Client: The target is a DUF5666 domain-containing protein from Bacteria candidate phyla, possibly just one domain of it: MTNTDKWEKVEMAPTWDFEESSEMIGTFIITEDKVGPNESKMHTFDVEGSIFGVWGNTVLDDRLKQVQPGDKAKIVYVGLEKSEKSGREYKNFEVYRSKKIGKSDES

The starting minibinder, 73 residues long, is: NNYAYYRRTIEELLNREGLEESIRRLGLKHVIDKIKNLIRQARRAGDEEMVRKLEKLLEEVERLYREKEARKQ

Structure prediction before any mutation:
Amino acid sequence: MTNTDKWEKVEMAPTWDFEESSEMIGTFIITEDKVGPNESKMHTFDVEGSIFGVWGNTVLDDRLKQVQPGDKAKIVYVGLEKSEKSGREYKNFEVYRSKKIGKSDES
Amino acid sequence: NNYAYYRRTIEELLNREGLEESIRRLGLKHVIDKIKNLIRQARRAGDEEMVRKLEKLLEEVERLYREKEARKQ
């Protein structure tokens, strides 16, 4: 067997563990829809030069709709909360968007 | 691809104050993931001296993480 190519293992990017650090600050890159068996979204960020994925849920997905590719954003995990209607627990988040000097492009 | 960019980031982590700030900001687990990526970048660039330095740093930070996790138990 001849292997003249330089091979590098293709690995999935790590995901942000909000139990390790409840606050993530990074630049939003892209959302991938319907990832994994539950059809969850994966939101990918550049965190100080490293790529991290953030698993979505209904709350986080909705709040990230206002964050455009290239925006610097802060995601804060605020804890487990119960839905008033269903009684089920869900992870709640706060999302902040940094304004750039000049025009902010929301399209 | 942009090893000059990664070298600046590496130098910040090799500085004690820079490392401590990154740990505070990102958490030990995420700093470990960041260092692993920087090792890959240094290897791609053929910078074996930097690979060795980063591998030593990784060992130290992983030890700190294991100690932190043990105290939670």

What does the site look like?

Consultant: The structures here are computer models, and the effects on binding are predicted from them, not measured. The site is rich in acids. The target's strands contribute E23, D46, V47, S50 and F52, and its loops add E8, E11, P14, T15, W16, D17, E20, S21, E48 and G49.

From binder helix 2, R25 forms a salt bridge with target E48 and L26 rests on target W16. Helix 3 supplies most of the contacts: binder L28, K29 and H30 gather around target W16, D17, E20 and F52, D33 lies against target P14 and F52, K34 pairs with target E48, and R44 with target E8. Elsewhere, binder Y5 meets target G49, and binder K68 pairs with target E20, which also has the like-charged binder E69 nearby.

Client: Each round modifies the incumbent, the best design so far. What happens with G27Y, in the binder's loop between helices 2 and 3?

Consultant: It is predicted to bind far worse. The glycine only grazes target E20, and the tyrosine variant cannot be placed reliably. Glycine allows backbone angles that other residues resist, so the turn may need its flexibility or its small size.

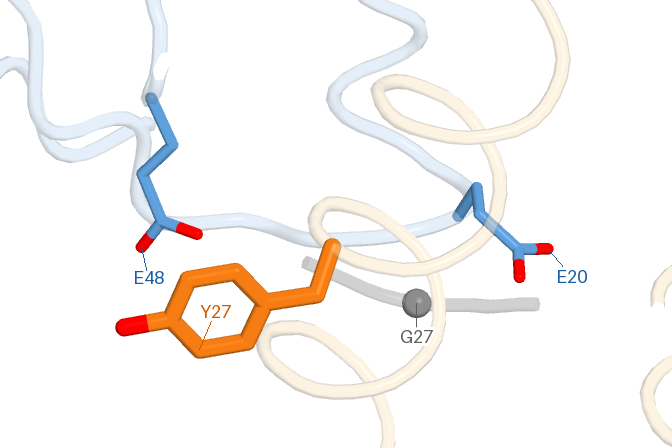
G27Y laid onto the earlier design's pose near target E20 and E48, with the old residue gray, the new one orange and the target's residues blue. Dashes in these pictures mark polar contacts in a single prediction; the text counts only contacts that most of the models share.

Client: How does R25K fare, in helix 2?

Consultant: It underperforms in silico. Arginine pairs with target E48, while the lysine version has no dependable pose. Since the positive charge is retained, arginine's reach or its broad, hydrogen-bonding guanidinium group may matter.

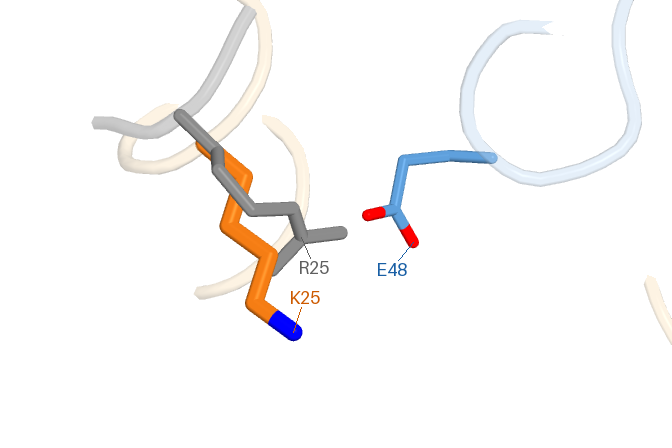
R25K shown with target E48.

Client: And K34R/N37E, in helix 3?

Consultant: Predicted binding is weaker. Binder K34 holds target E48 by a salt bridge and a hydrogen bond to its backbone, and leans on target S50, which N37 just brushes. The variant's placement is uncertain. Another acid near an acidic surface could be unfavorable, but neither substitution can be singled out.

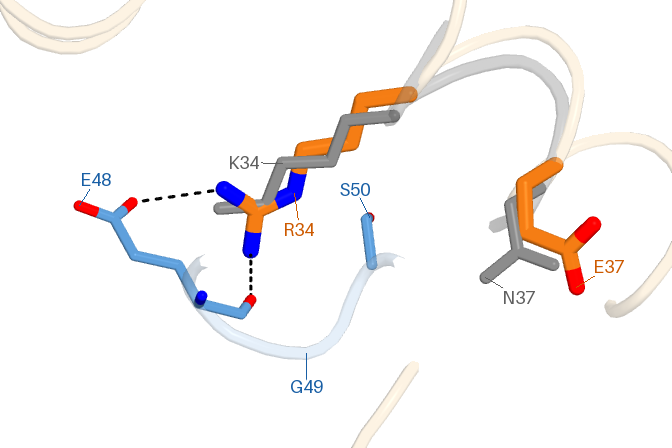
K34R/N37E beside target E48, G49 and S50.

Client: Back in helix 2, what about R25Q?

Consultant: It is predicted to be strongly deleterious. Glutamine can hydrogen-bond, but being neutral it cannot replace the salt bridge to target E48. That is a plausible cause, though there is no trustworthy pose to confirm it.

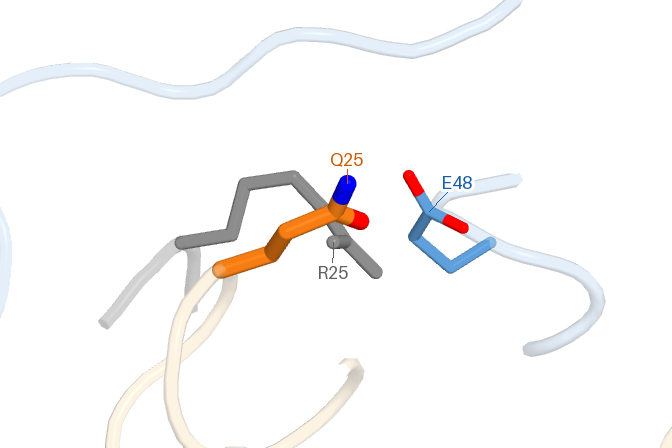
R25Q shown with target E48.

Client: What does L28F do at the start of helix 3?

Consultant: It is predicted to bind worse. Binder L28 has a backbone hydrogen bond with target E20, which phenylalanine could in principle keep. With the variant's position unresolved, the contacts don't explain the loss.

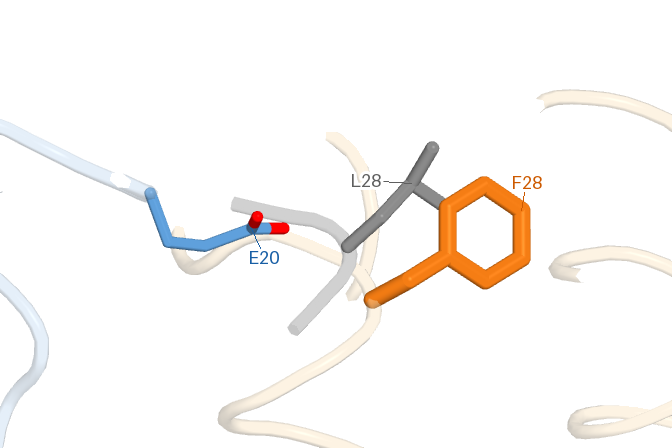
L28F next to target E20.

Client: What about N1R, at the binder's amino terminus?

Consultant: It outperforms the starting design in silico and becomes the incumbent. Asparagine has no lasting contact with the target, whereas arginine forms a salt bridge with target D46. The long, positive side chain appears to recruit another acid into the interface.

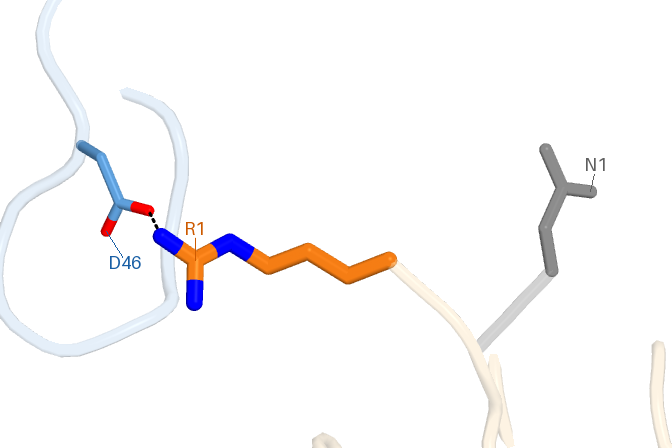
N1R near target D46, with the old binder laid onto the new pose.

Client: With R1 carried forward, how does R25S do?

Consultant: Predicted binding is much weaker. Serine is short and uncharged, so it cannot reproduce arginine's pairing with target E48, a likely reason for the drop. No convincing arrangement of the complex emerges.

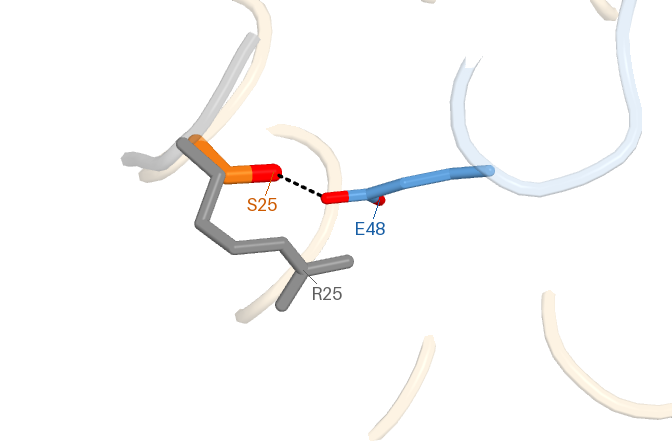
R25S shown with target E48.

Client: And H30N, early in helix 3?

Consultant: It is predicted to be highly beneficial, giving a new incumbent. Histidine sits against target W16, D17, E20 and F52 and hydrogen-bonds to the backbone of D17. Asparagine keeps all of this except the E20 contact.

Elsewhere, binder Y6 settles on target G49, R25 gains a backbone hydrogen bond with target S21, and N37 hydrogen-bonds to target S50, while a salt bridge between binder R40 and target E11 disappears. My inference is that the smaller polar residue keeps its hydrogen bond while letting the whole binder seat better.

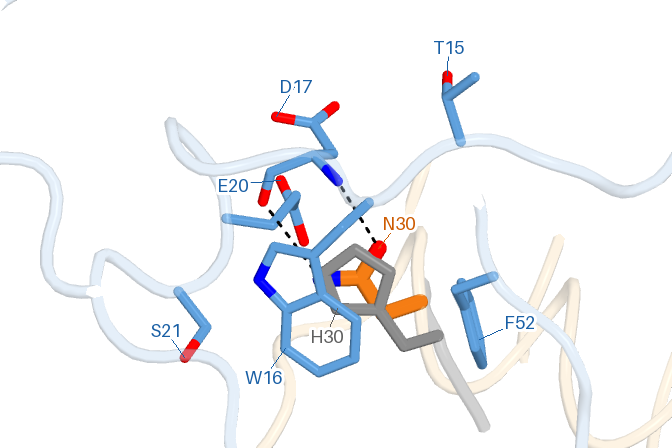
H30N among target T15, W16, D17, E20, S21 and F52.

Client: On that background, what comes of G27Y/L28M, where the loop enters helix 3?

Consultant: The pair underperforms badly in silico. In the incumbent, G27 skims target E20 and S21, and L28 has its backbone hydrogen bond with E20. The variant has no reliable pose. G27Y is the natural suspect given its earlier result alone, but L28M's share is unknown.

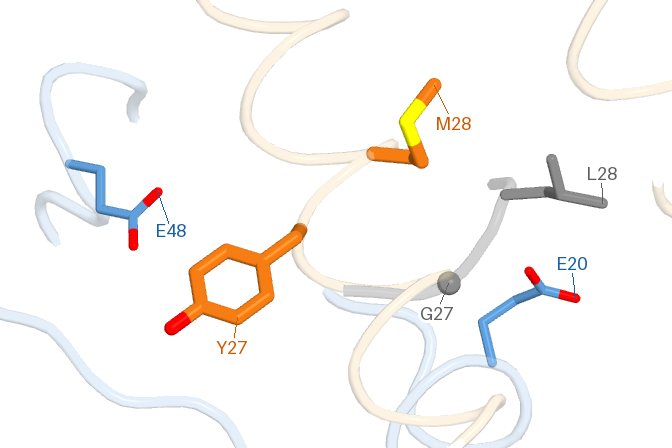
G27Y/L28M overlaid on the earlier design's pose, near target E20 and E48.

Client: What about G27L by itself?

Consultant: It is predicted to be very damaging. Glycine's light contact with target E20 and S21 gives way to a complex that cannot be modelled confidently. Leucine has no ring, so the difficulty probably lies in bulk generally or in the turn's geometry.

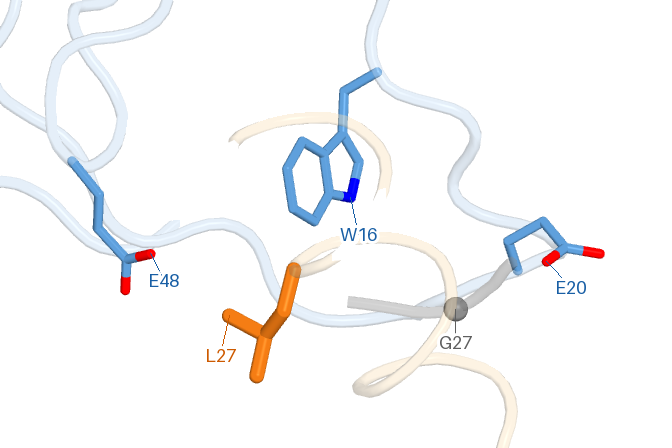
G27L laid onto the earlier design's pose, with target W16, E20 and E48.

Client: Returning to the terminus, how does R1Y compare?

Consultant: It is predicted to bind worse. Arginine has its salt bridge with target D46 and touches target G49. Tyrosine lies against both and hydrogen-bonds to D46, and binder N37 gains a hydrogen bond to the G49 backbone. These neutral contacts apparently don't make up for the charge pair.

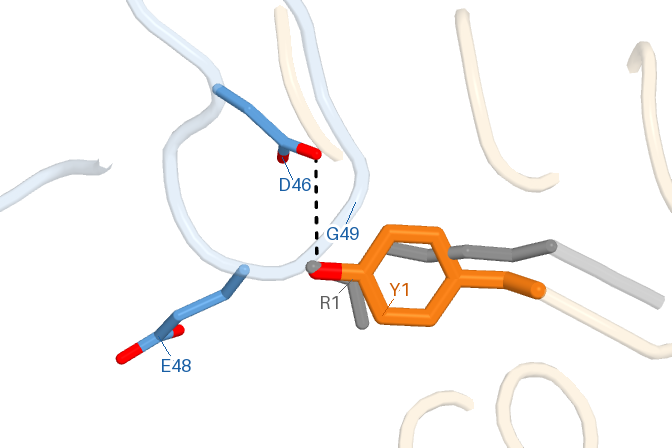
R1Y beside target D46, E48 and G49.

Client: What does R25S do now that N30 is in place?

Consultant: Again, predicted binding is far weaker. Serine keeps the backbone hydrogen bond with target S21 but loses the salt bridge to target E48, and binder N37 lets go of target S50. New contacts from binder R40 to target E11 and from R44 to target E8 don't compensate, which suggests that salt bridges differ in value according to where they sit.

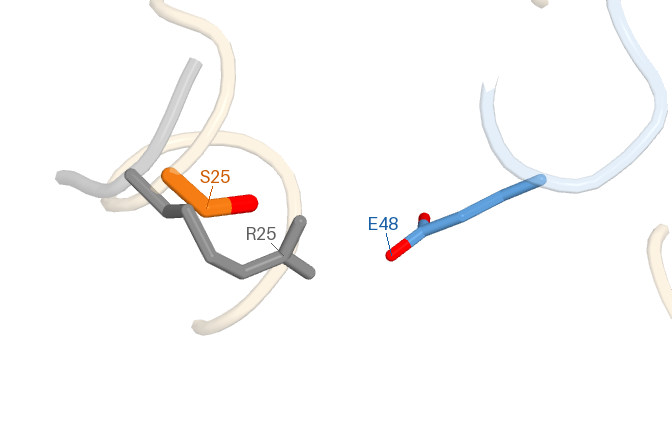
R25S in this round, shown with target E48.

Client: And a larger residue there, R25Y?

Consultant: It is predicted to be severely deleterious. Tyrosine only skirts target S21, I25 and E48, with neither the salt bridge nor the backbone hydrogen bond, and binder N37 no longer rests on target S50. Bulk seems no substitute for arginine's charge and shape.

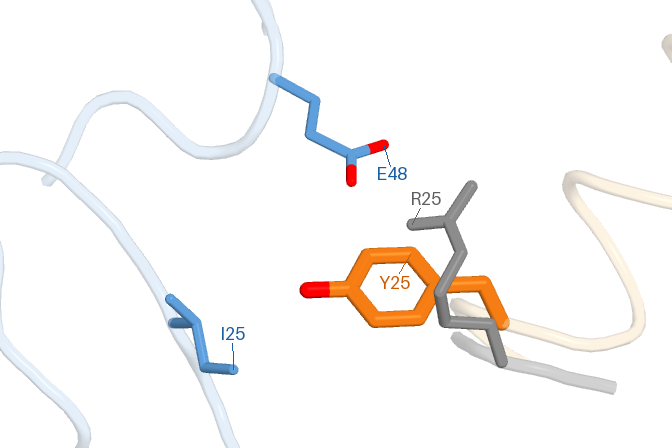
R25Y near target I25 and E48.

Client: How about D33P, within helix 3?

Consultant: It underperforms the incumbent in silico. Proline meets target P14 and F52 just as aspartate does, but binder N30 loses its packing against target F52, and N37 against target S50. Proline lacks the amide hydrogen a helix uses, so a distortion may displace these neighbors.

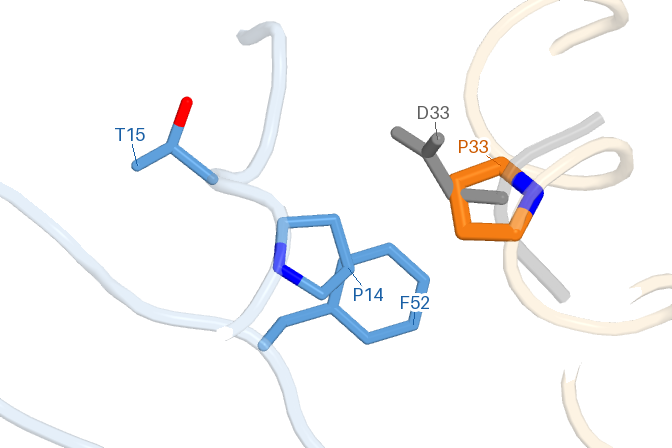
D33P with target P14, T15 and F52.

Client: What happens with L26M/K34H, across helices 2 and 3?

Consultant: Predicted binding is stronger, and both substitutions enter the incumbent. Leucine contacts target W16, whereas methionine reaches both W16 and F52. Histidine gives up lysine's salt bridge with target E48, but nestles against E48 and S50 and hydrogen-bonds to S50. Binder K29 loses its packing against target D17. Flexible, sulfur-containing methionine suits aromatic rings, and histidine combines a flat face with polar atoms, so either or both could be responsible.

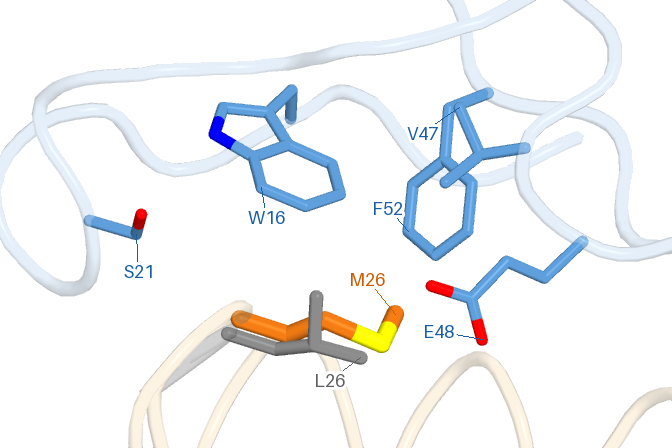
L26M among target W16, S21, V47, E48 and F52.

Client: From there, what about H34L/N37Y in helix 3?

Consultant: The pair is predicted to bind much worse. In the incumbent, H34 and N37 both hydrogen-bond to target S50, and N37 also to the backbone of target G49. Leucine instead meets target F52, and tyrosine lies along target M12, A13 and P14. Binder T9 gains a hydrogen bond to the G49 backbone, but R1 loses its bridge to target D46, and Y5 and Y6 their packing against target E48 and G49. Together, the substitutions seem to trade a polar network for a poorer seating.

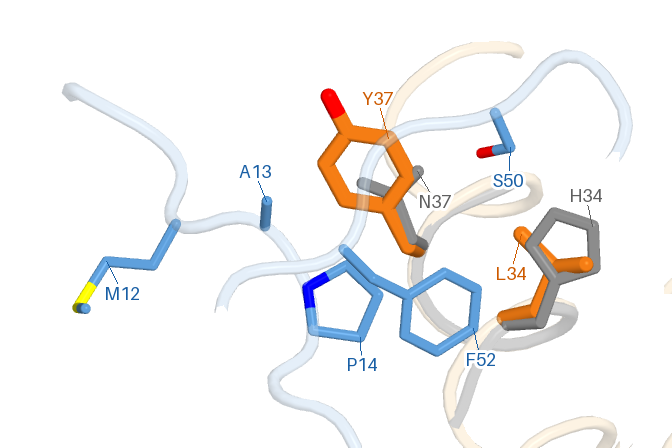
H34L/N37Y with target M12, A13, P14, S50 and F52, the old binder laid onto the new pose.

Client: How does a positive charge do in the loop, G27R?

Consultant: It underperforms heavily in silico. Glycine lies at the fringe of target E20 and S21, and the arginine variant finds no clear placement. Even a charge complementary to the nearby acids fares like tyrosine and leucine, pointing again to space or backbone shape.

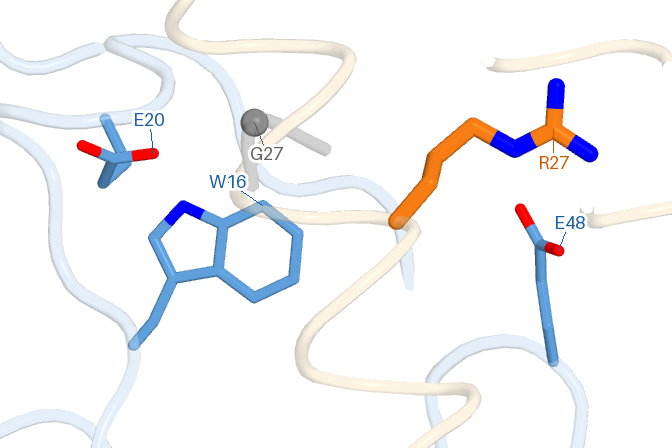
G27R overlaid on the earlier design's pose, near target W16, E20 and E48.

Client: And M26D, in helix 2?

Consultant: It is predicted to be highly damaging. Methionine covers target W16 and F52, while the aspartate variant's pose is uncertain. A short, charged side chain would cover those rings poorly, and nearby target acids probably repel it.

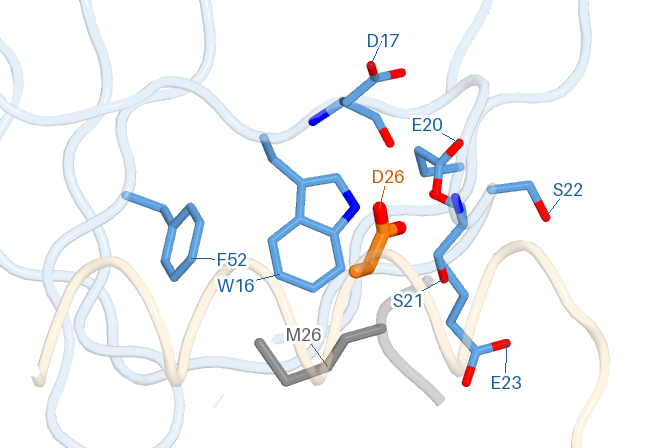
M26D laid onto the earlier design's pose, with target W16, D17, E20, S21, S22, E23 and F52.

Client: Which design comes out best overall?

Consultant: The one carrying N1R/L26M/H30N/K34H. It is predicted to bind far better than the start, and its interface is modelled with confidence. Its sequence is: RNYAYYRRTIEELLNREGLEESIRRMGLKNVIDHIKNLIRQARRAGDEEMVRKLEKLLEEVERLYREKEARKQ

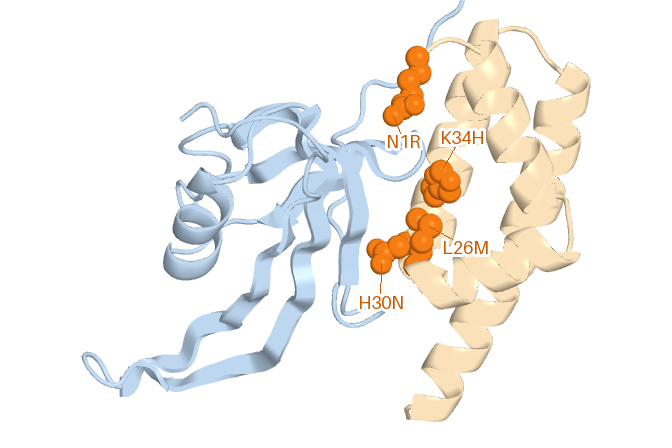
The whole final complex, with the target pale blue, the binder pale orange and the side chains that differ from the start as orange spheres.

Client: So what does this target want from a binder?

Consultant: The predictions favor arginines facing its acids: binder R1 at target D46, and especially R25 at target E48, where even lysine falls short. Over target W16 and F52, they favor a hydrophobic residue at binder position 26 and a compact, polar asparagine at 30 that hydrogen-bonds to the target's D17 backbone. Around target G49 and S50, they favor hydrogen-bonding side chains such as H34 and N37, although these positions change only in paired substitutions, and the benefit of M26 cannot be separated from that of H34.

They also favor preserving the binder's local shape, with glycine at 27, leucine at 28 and no proline at 33. The things to avoid, on these predictions, are large side chains in the glycine turn, an acid at 26, replacing the polar pair at 34 and 37 with leucine and tyrosine, and giving up either arginine.